Target, a MepB domain-containing protein from Bacteroidota: METSTIWSANTIHKDLLEAKEQLYDTCNLDCTQPIAEAESADYGAYTFKINKQAVVYRVAKITPTKVGQFVTLWKRSEKGPIAPFEITDDIDLFIVSTRNDSHFGQFIFPKSVLHQKGILSDDKKEGKRAIRVYPPWDNTTSKQAQKTQQWQLDYFVTIPSDKPADLDLIKKLIP

Starting nanobody: EVQLVESGGGVVQPGGSLRLSCVASRIDFYYSPLAWYRQTPGNQRDWLATIWSMQGQRYADSVKGRFTVSRDNAKNTVYLQMNSLRPEDTALYYCRDEFGQYWGQGTLVTVSS

Predicted starting complex, target first:
């Protein structure tokens, strides 16, 4: 079954709908209906699957005091506090949409990358509950932000895609 | 760099009340949830309550109905109002910035007759 699922548009964040129409469907990716995560709704939070891979989806926000875009990336633990996602969670991809006035795109992060960068928890080290992402249109000036942007851009796709290399990247990240 | 300073701990009789304060020195105060934890010797820190600027509050079952968390964004301060205190509430109480993952130094609450 390789046909795309038709989504109910009335309950899904517009950025995710745009990504489905202009990227996922165009690349013939098989997407399940997104399930909203109410506690993180301010960041467009959903879970769904793309080609049987489990996805956590978020929409980043521009903030007035810093370059880059802020996004939460936490789960509710069984005892009640919020916690970072863990490398052992049943999640394959973390997708973060970014937008400014004239640009739109997504980071598509494999879990192994976020673990390698200290964002996902493991048995030895606590991850992070929020991160900052730097799409190509954000002009980073500090050395730390530039290093972060440099590795993040390896996982970034412009929407709508306007380069043949974006298709190759999608096939690599979402096999 | 974020600094969190707790205050308001002390000695109180069972059934009494205390109000703890946590002052945060951070410009993005209203984006980060602030939480209260407590710790007894030899144990892990136990989560008690979290407050968001826009999304309300959550409480651990052990304190629901007795403790109330609130915030004053103009003062960058979070409060924990503790009522109907019990001897088992004796602990070192910590404030935490959950996104920055910074802890305060703690304030001691002792509930004893």
């Amino acid at each position: 079954m390789e046909t795309s699922t038709i989504w109910s548009a009335n309950t899904i964040h517009k950025d995710l709908l745009e990504a489905k129409e202009q990227l996922y469907d165009t690349c013939n990716l098989d997407c399940t209906q997104p399930i909203a995560e109410a506690e993180s709704a301010d960041y467009g939070a959903y879970t769904f699957k793309i080609n049987k891979q489990a996805v956590v989806y978020r929409v980043a926000k521009i903030t007035p005091t810093k370059v880059g875009q802020f996004v939460t990336l936490w789960k509710r633990s069984e005892k009640g506090p919020i916690a970072p996602f863990e490398i052992t969670d049943d999640i394959d991809l973390f997708i973060v949409s970014t937008r400014n006035d004239s640009h739109f795109g997504q980071f598509i992060f494999p879990k192994s990358v976020l673990h390698q960068k200290g964002i996902l928890s493991d048995d030895k080290k606590e991850g992070k509950r929020a991160i900052r992402v730097y799409p190509p249109w954000d002009n980073t000036t500090s050395k730390q932000a530039q290093k972060t942007q440099q590795w993040q851009l390896d996982y970034f796709v412009t929407i709508p895609s306007d380069k043949p290399a974006d298709l190759d990247l999608i096939k690599k990240l979402i096999p | 760099e974020v600094q969190l300073v707790e205050s308001g701990g002390g000695v109180v009789q069972p059934g009494g009340s205390l109000r703890l304060s946590c002052v945060a020195s951070r410009i993005d105060f209203y984006y980060s949830p602030l939480a209260w934890y407590r710790q007894t010797p030899g144990n892990q820190r136990d989560w008690l309550a979290t407050i968001w600027s826009m999304q309300g509050q959550r409480y651990a079952d052990s304190v629901k109905g007795r403790f109330t968390v609130s915030r004053d964004n103009a003062k960058n301060t979070v409060y924990l109002q503790m009522n109907s205190l019990r001897p088992e509430d004796t602990a070192l109480y910590y404030c935490r910035d959950e996104f920055g993952q910074y802890w305060g130094q703690g304030t001691l609450v002792t509930v004893s007759s």

Residues are numbered sequentially along each chain, without an antibody scheme. All structures and effects on binding are computed, and none has been tested experimentally.

The target site combines a hydrophobic patch (Phe70, Trp74, Ile82) with charged loops. Binder Trp52 rests on target Trp74 and Ile82, and binder Phe99 on target Phe70, Thr72, Arg129 and Ala130. In CDR2, Gln55 and Arg58 pair with target Asp42 and Glu39, while CDR3 residues Arg96, Glu98 and Gln101 engage the target's Glu126–Arg129 loop. Each step mutates the baseline, the best binder design so far.

## Step 1: positions 55, 58, 99

With glutamine 55 to asparagine, arginine 58 to lysine and phenylalanine 99 to serine, predicted affinity stays about level. Bonds to target Asp42 and Glu39 disappear, along with most packing at position 99. New CDR1 contacts with target Lys61, Thr63 and Arg132 may compensate. The baseline is unchanged.

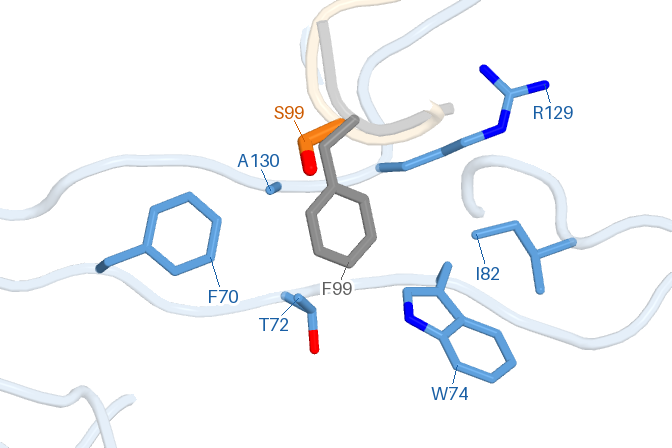
Phenylalanine 99 (old side chain, gray) to serine (new, orange), with target Phe70, Arg129 and Ala130 (blue). Throughout, dashed lines are the polar contacts of just the one model drawn; some don't hold up in repeat predictions, and the text doesn't count them.

## Step 2: positions 55, 58, 101

Taken together, glutamine 55 to lysine, arginine 58 to phenylalanine and glutamine 101 to arginine appear to strongly disfavor modeled binding. No reliable complex emerges, so repulsion between binder Arg101 and target Arg129 is only a possible cause.

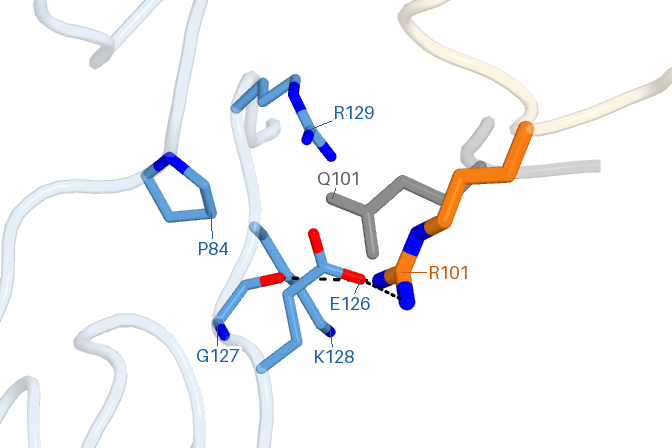
Glutamine 101 to arginine, with target Glu126 and Arg129.

## Step 3: positions 31, 101

Relative to the baseline, tyrosine 31 to aspartate with glutamine 101 to histidine lowers predicted affinity. The aspartate bonds to target Tyr43 and Lys61, and the histidine to target Glu126 and Arg129. However, the binder shifts and loses both CDR3 salt bridges, which may outweigh these gains.

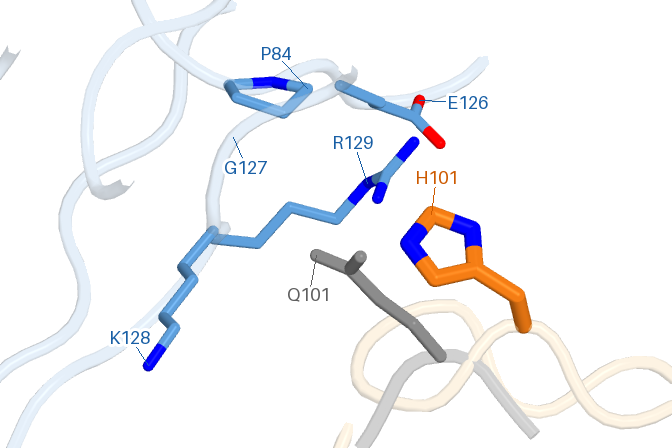
Glutamine 101 to histidine, with target Glu126 and Arg129.

## Step 4: positions 52, 99

The variant with tryptophan 52 to leucine and phenylalanine 99 to asparagine is expected to bind less tightly than the baseline. Leucine keeps target Ile82 but loses Trp74. Asparagine hydrogen-bonds to the backbone of target Arg129 and Ala130, apparently too little to repay the lost aromatic packing.

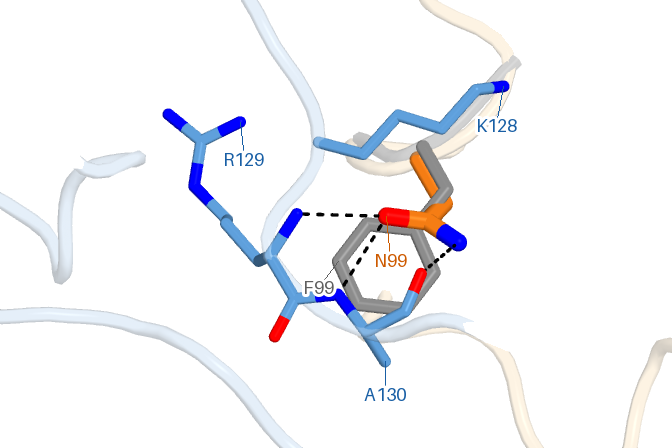
Phenylalanine 99 to asparagine, overlaid on the new pose, with target Arg129 and Ala130.

## Step 5: positions 33, 99

With proline 33 to leucine and phenylalanine 99 to asparagine, predicted affinity falls sharply. Asparagine again finds the target backbone and leucine meets target Arg129, but the binder moves and its Glu98 and Gln101 lose their bonds to that arginine.

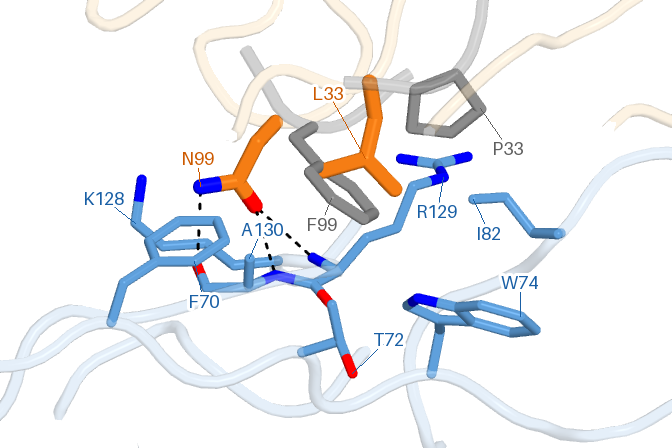
Proline 33 to leucine and phenylalanine 99 to asparagine, with target Ile82 and Arg129.

## Step 6: positions 33, 58

As a pair, proline 33 to leucine and arginine 58 to phenylalanine appear to favor modeled binding. Proline only grazes target Ile82, whereas leucine packs against it and Trp74. Phenylalanine also reaches Ile82, giving up a salt bridge to target Glu39 but removing a positive charge beside target Arg76. Fuller coverage of the hydrophobic patch plausibly explains the gain, and both mutations enter the baseline.

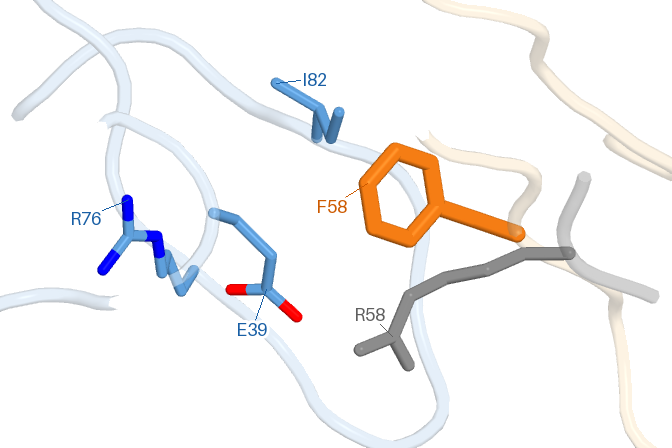
Arginine 58 to phenylalanine, with target Glu39, Arg76 and Ile82.

## Step 7: positions 53, 99

Against this baseline, serine 53 to asparagine with phenylalanine 99 to asparagine reduces predicted affinity. Position 53 makes no lasting contact either way. Position 99 trades broad aromatic packing for hydrogen bonding to target Arg129, the pose shifts, and binder Gln101 releases the backbone of target Gly127.

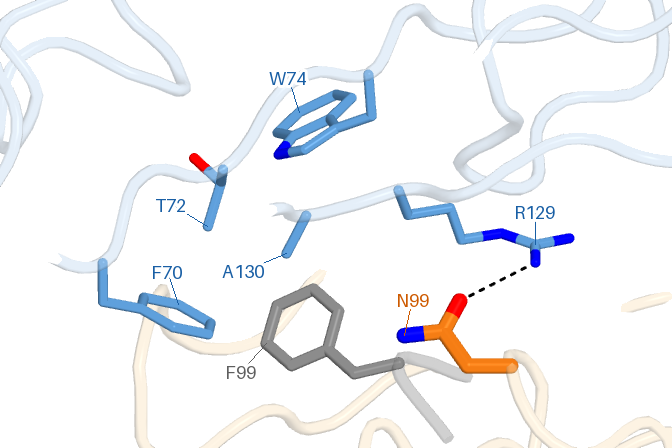
Phenylalanine 99 to asparagine, with target Phe70, Trp74 and Arg129.

## Step 8: positions 31, 101

The variant with tyrosine 31 to aspartate and glutamine 101 to histidine is expected to bind far more weakly. Position 31 exchanges packing on target Thr63 for salt bridges to Lys66 and Arg132. The binder is displaced, leaving its His101 without a steady partner and its Arg96 parted from target Glu126.

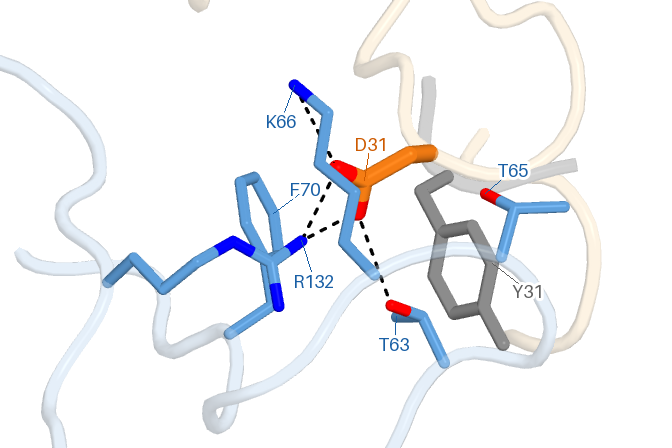
Tyrosine 31 to aspartate, overlaid on the new pose, with target Lys66 and Arg132.

## Step 9: positions 52, 101

With tryptophan 52 to leucine and glutamine 101 to histidine, predicted affinity drops steeply. The baseline tryptophan lies against target Tyr43, Thr72 and Trp74, and the glutamine holds target Gly127. The variant cannot be placed reliably, so its contacts are unknown.

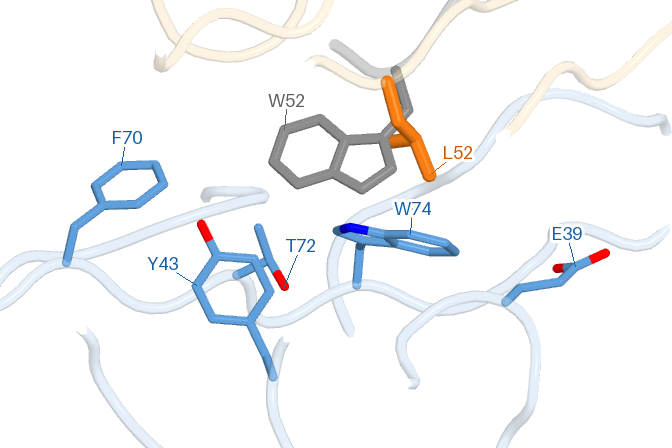
Tryptophan 52 to leucine, with target Tyr43, Thr72 and Trp74.

## Step 10: positions 53, 99, 101

Together, serine 53 to asparagine, phenylalanine 99 to asparagine and glutamine 101 to histidine appear to improve modeled binding. Binder Asn99 replaces aromatic packing with hydrogen bonds along target Lys128, Arg129 and Ala130. Binder His101 keeps the glutamine's contacts with target Glu126 and Gly127, while position 53 stays unengaged. All three mutations are carried forward.

Only the histidine distinguishes this variant from step 7, so it helps in this setting, perhaps by holding CDR3 where the asparagine's amide can meet the target backbone.

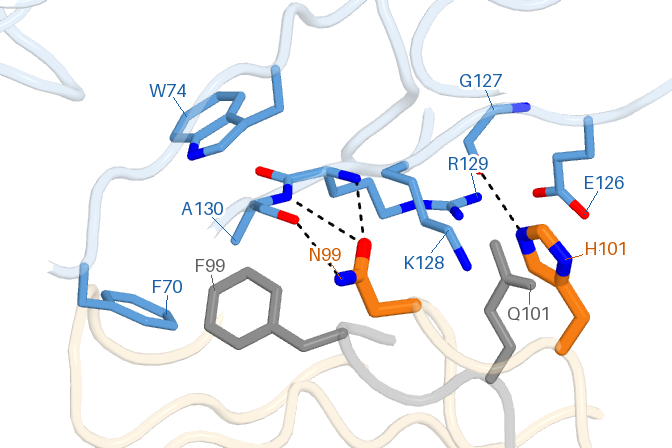
Phenylalanine 99 to asparagine and glutamine 101 to histidine, with target Glu126 through Ala130.

## Step 11: positions 33, 58, 101

Compared with the new baseline, leucine 33 to valine, phenylalanine 58 to leucine and histidine 101 to phenylalanine greatly lower predicted affinity. The smaller side chains at 33 and 58 withdraw from target Ile82. Phenylalanine 101 lacks polar ring atoms, and the hydrogen bond to target Gly127 is lost.

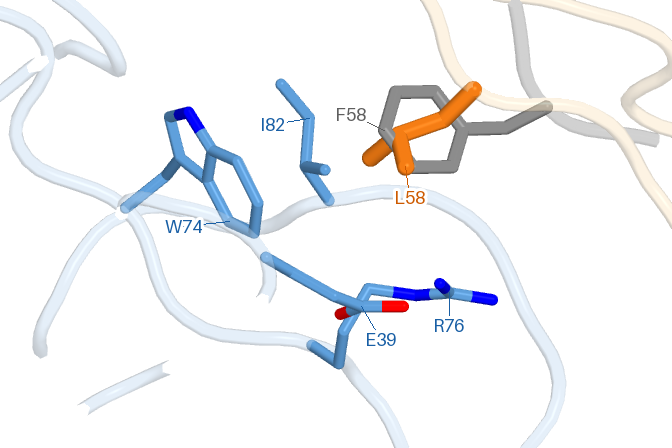
Phenylalanine 58 to leucine, with target Trp74, Arg76 and Ile82.

## Step 12: positions 28, 58

The variant with aspartate 28 to threonine and phenylalanine 58 to tyrosine is predicted to bind much less tightly. Neutral threonine cannot keep the salt bridge to target Lys66. Tyrosine retains target Trp74 but leaves Arg76 and Ile82, possibly to accommodate its hydroxyl.

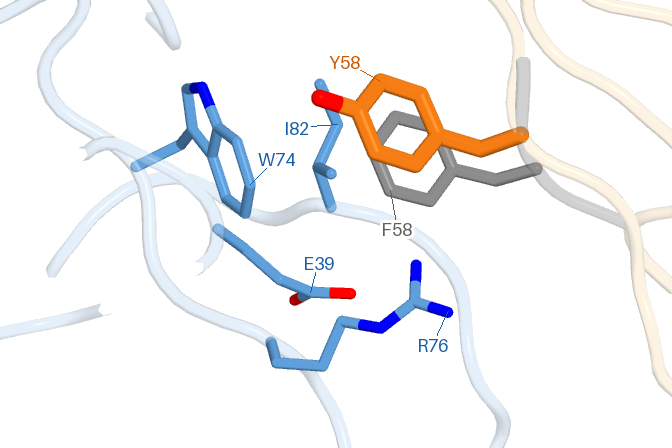
Phenylalanine 58 to tyrosine, with target Trp74, Arg76 and Ile82.

## Step 13: positions 28, 55, 98

With aspartate 28 to isoleucine, glutamine 55 to arginine and glutamate 98 to aspartate, expected affinity decreases sharply. Isoleucine touches target Lys66 without pairing its charge, and arginine forfeits hydrogen bonds to target Glu39, Thr72 and Trp74. Position 98 keeps its contacts, making it a less likely cause.

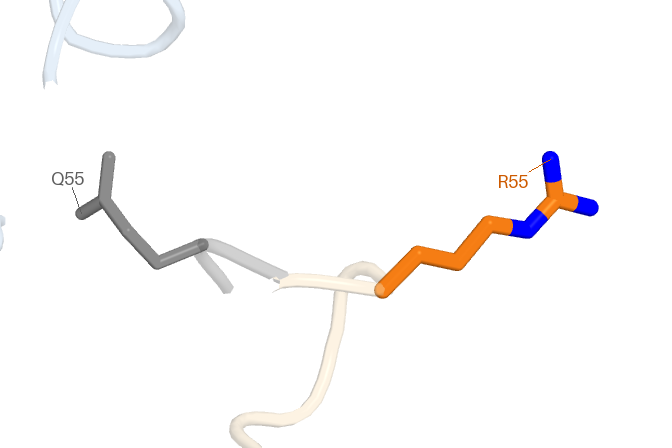
Glutamine 55 to arginine, overlaid on the new pose, with no target residue close enough to draw.

## Step 14: positions 98, 99

Jointly, glutamate 98 to arginine and asparagine 99 to glutamate appear highly unfavorable for modeled binding. Both original residues hydrogen-bond to target Arg129. A like charge beside it and loss of the amide could disturb this, but there is no dependable pose to check.

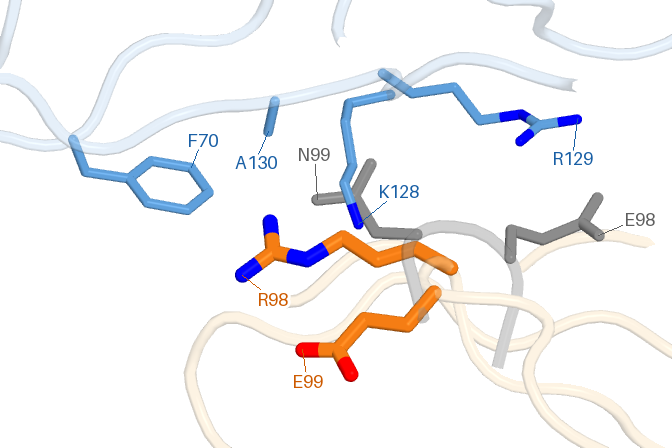
Glutamate 98 to arginine and asparagine 99 to glutamate, overlaid on the baseline pose, with target Lys128 and Arg129.

## Step 15: positions 52, 55

Relative to the baseline, tryptophan 52 to leucine with glutamine 55 to glycine raises predicted affinity. Leucine keeps only target Trp74 and Ile82 from the tryptophan's broad footprint, and glycine loses the glutamine's hydrogen bonds. Elsewhere, binder Asp28, Thr50 and Asn53 gain contacts with target Arg132, Ile82 and Tyr43, respectively.

A smaller, more flexible CDR2 may settle better, although steps 4 and 9 suggest that the leucine depends on context. Both mutations join the baseline.

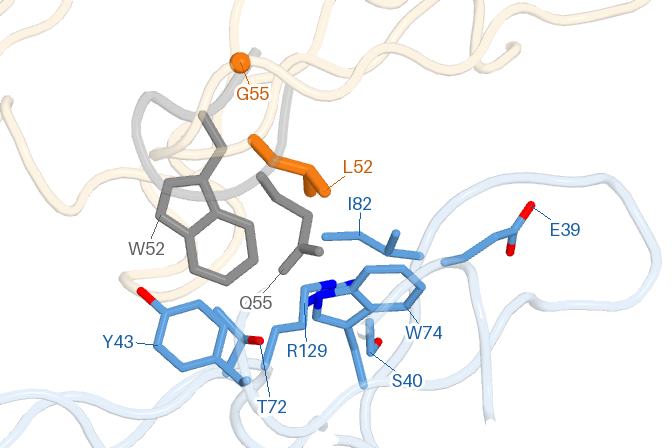
Tryptophan 52 to leucine and glutamine 55 to glycine, with target Tyr43, Trp74 and Ile82.

## Step 16: positions 96, 98

The variant with arginine 96 to lysine and glutamate 98 to glutamine is expected to bind far less well. Lysine loses the salt bridge to target Glu126 yet stays near target Arg129. Glutamine preserves the backbone hydrogen bond but removes a negative charge that may offset this repulsion.

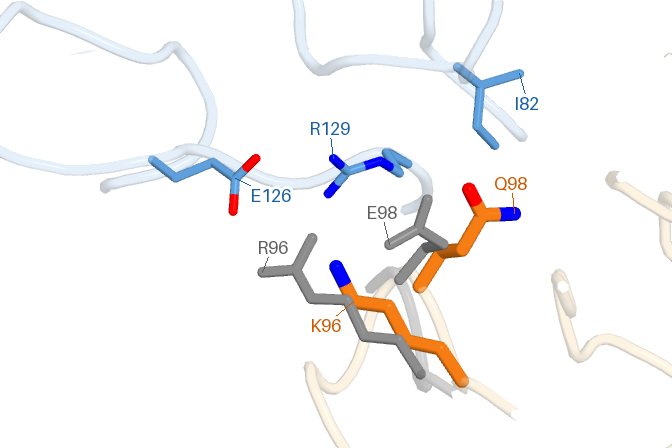
Arginine 96 to lysine and glutamate 98 to glutamine, with target Glu126 and Arg129.

## Step 17: positions 52, 58

With leucine 52 to serine and phenylalanine 58 to leucine, predicted affinity declines steeply. Serine leaves target Trp74 and Ile82, and the new leucine loses target Arg76 and Ile82. Binder Leu33 and Thr50 also release Ile82, suggesting that the hydrophobic cluster comes apart.

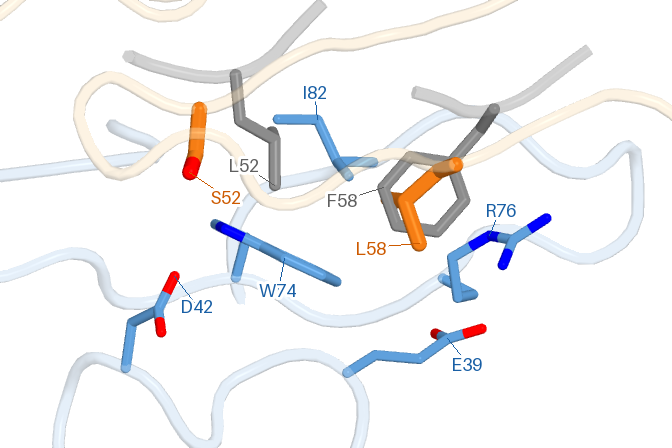
Leucine 52 to serine and phenylalanine 58 to leucine, with target Trp74 and Ile82.

## Step 18: positions 28, 58, 99

In combination, aspartate 28 to glutamate, phenylalanine 58 to tyrosine and asparagine 99 to threonine appear to weaken modeled binding greatly. These modest changes affect residues that hold target Lys66 and Arg132, the hydrophobic patch and the Arg129 backbone. Without a trustworthy pose, the cause remains unresolved.

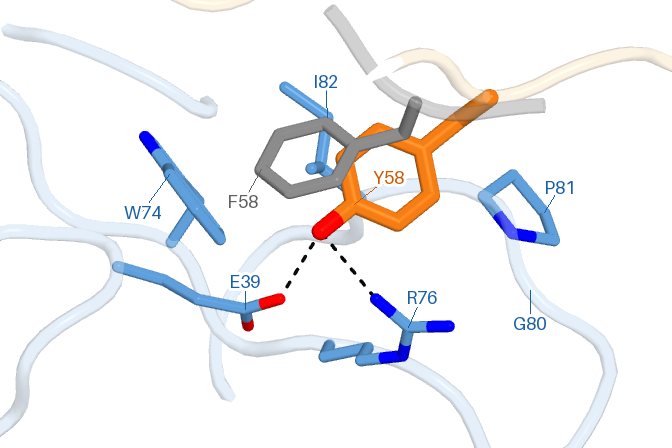
Phenylalanine 58 to tyrosine, with target Glu39, Trp74 and Ile82.

## What the target favors

The best design, from step 15, is predicted to bind far better than the start, with a confidently modeled interface: EVQLVESGGGVVQPGGSLRLSCVASRIDFYYSLLAWYRQTPGNQRDWLATILNMGGQFYADSVKGRFTVSRDNAKNTVYLQMNSLRPEDTALYYCRDENGHYWGQGTLVTVSS

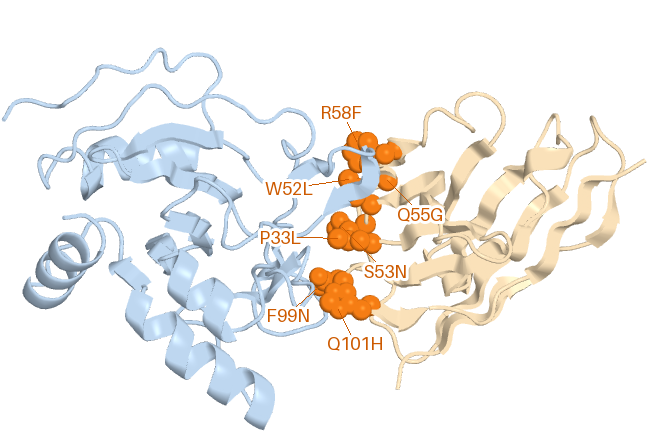
The final complex, with the target pale blue, the binder pale orange and mutated side chains as orange spheres.

The predictions favor a hydrophobic cluster of binder Leu33, Leu52 and Phe58 around target Ile82 and Trp74, accompanied by glycine at 55 and an Asn53 that hydrogen-bonds to target Tyr43. Along target Glu126 to Ala130, they favor a polar CDR3: Arg96 for a salt bridge, Glu98 beside the target's arginine, and Asn99 with His101 for hydrogen bonds to the backbone. In CDR1, acidic Asp28 pairs with target Lys66 and Arg132, and aromatic Tyr31 covers target Thr63 and Phe70.

They disfavor variants with leucine or tyrosine at binder position 58, serine at 52, aspartate at 31, a neutral residue at 28, or arginine at 55, 98 or 101. Because the mutations come in groups, these preferences apply to combinations: Asn99 and His101, for example, appear in improved designs only together.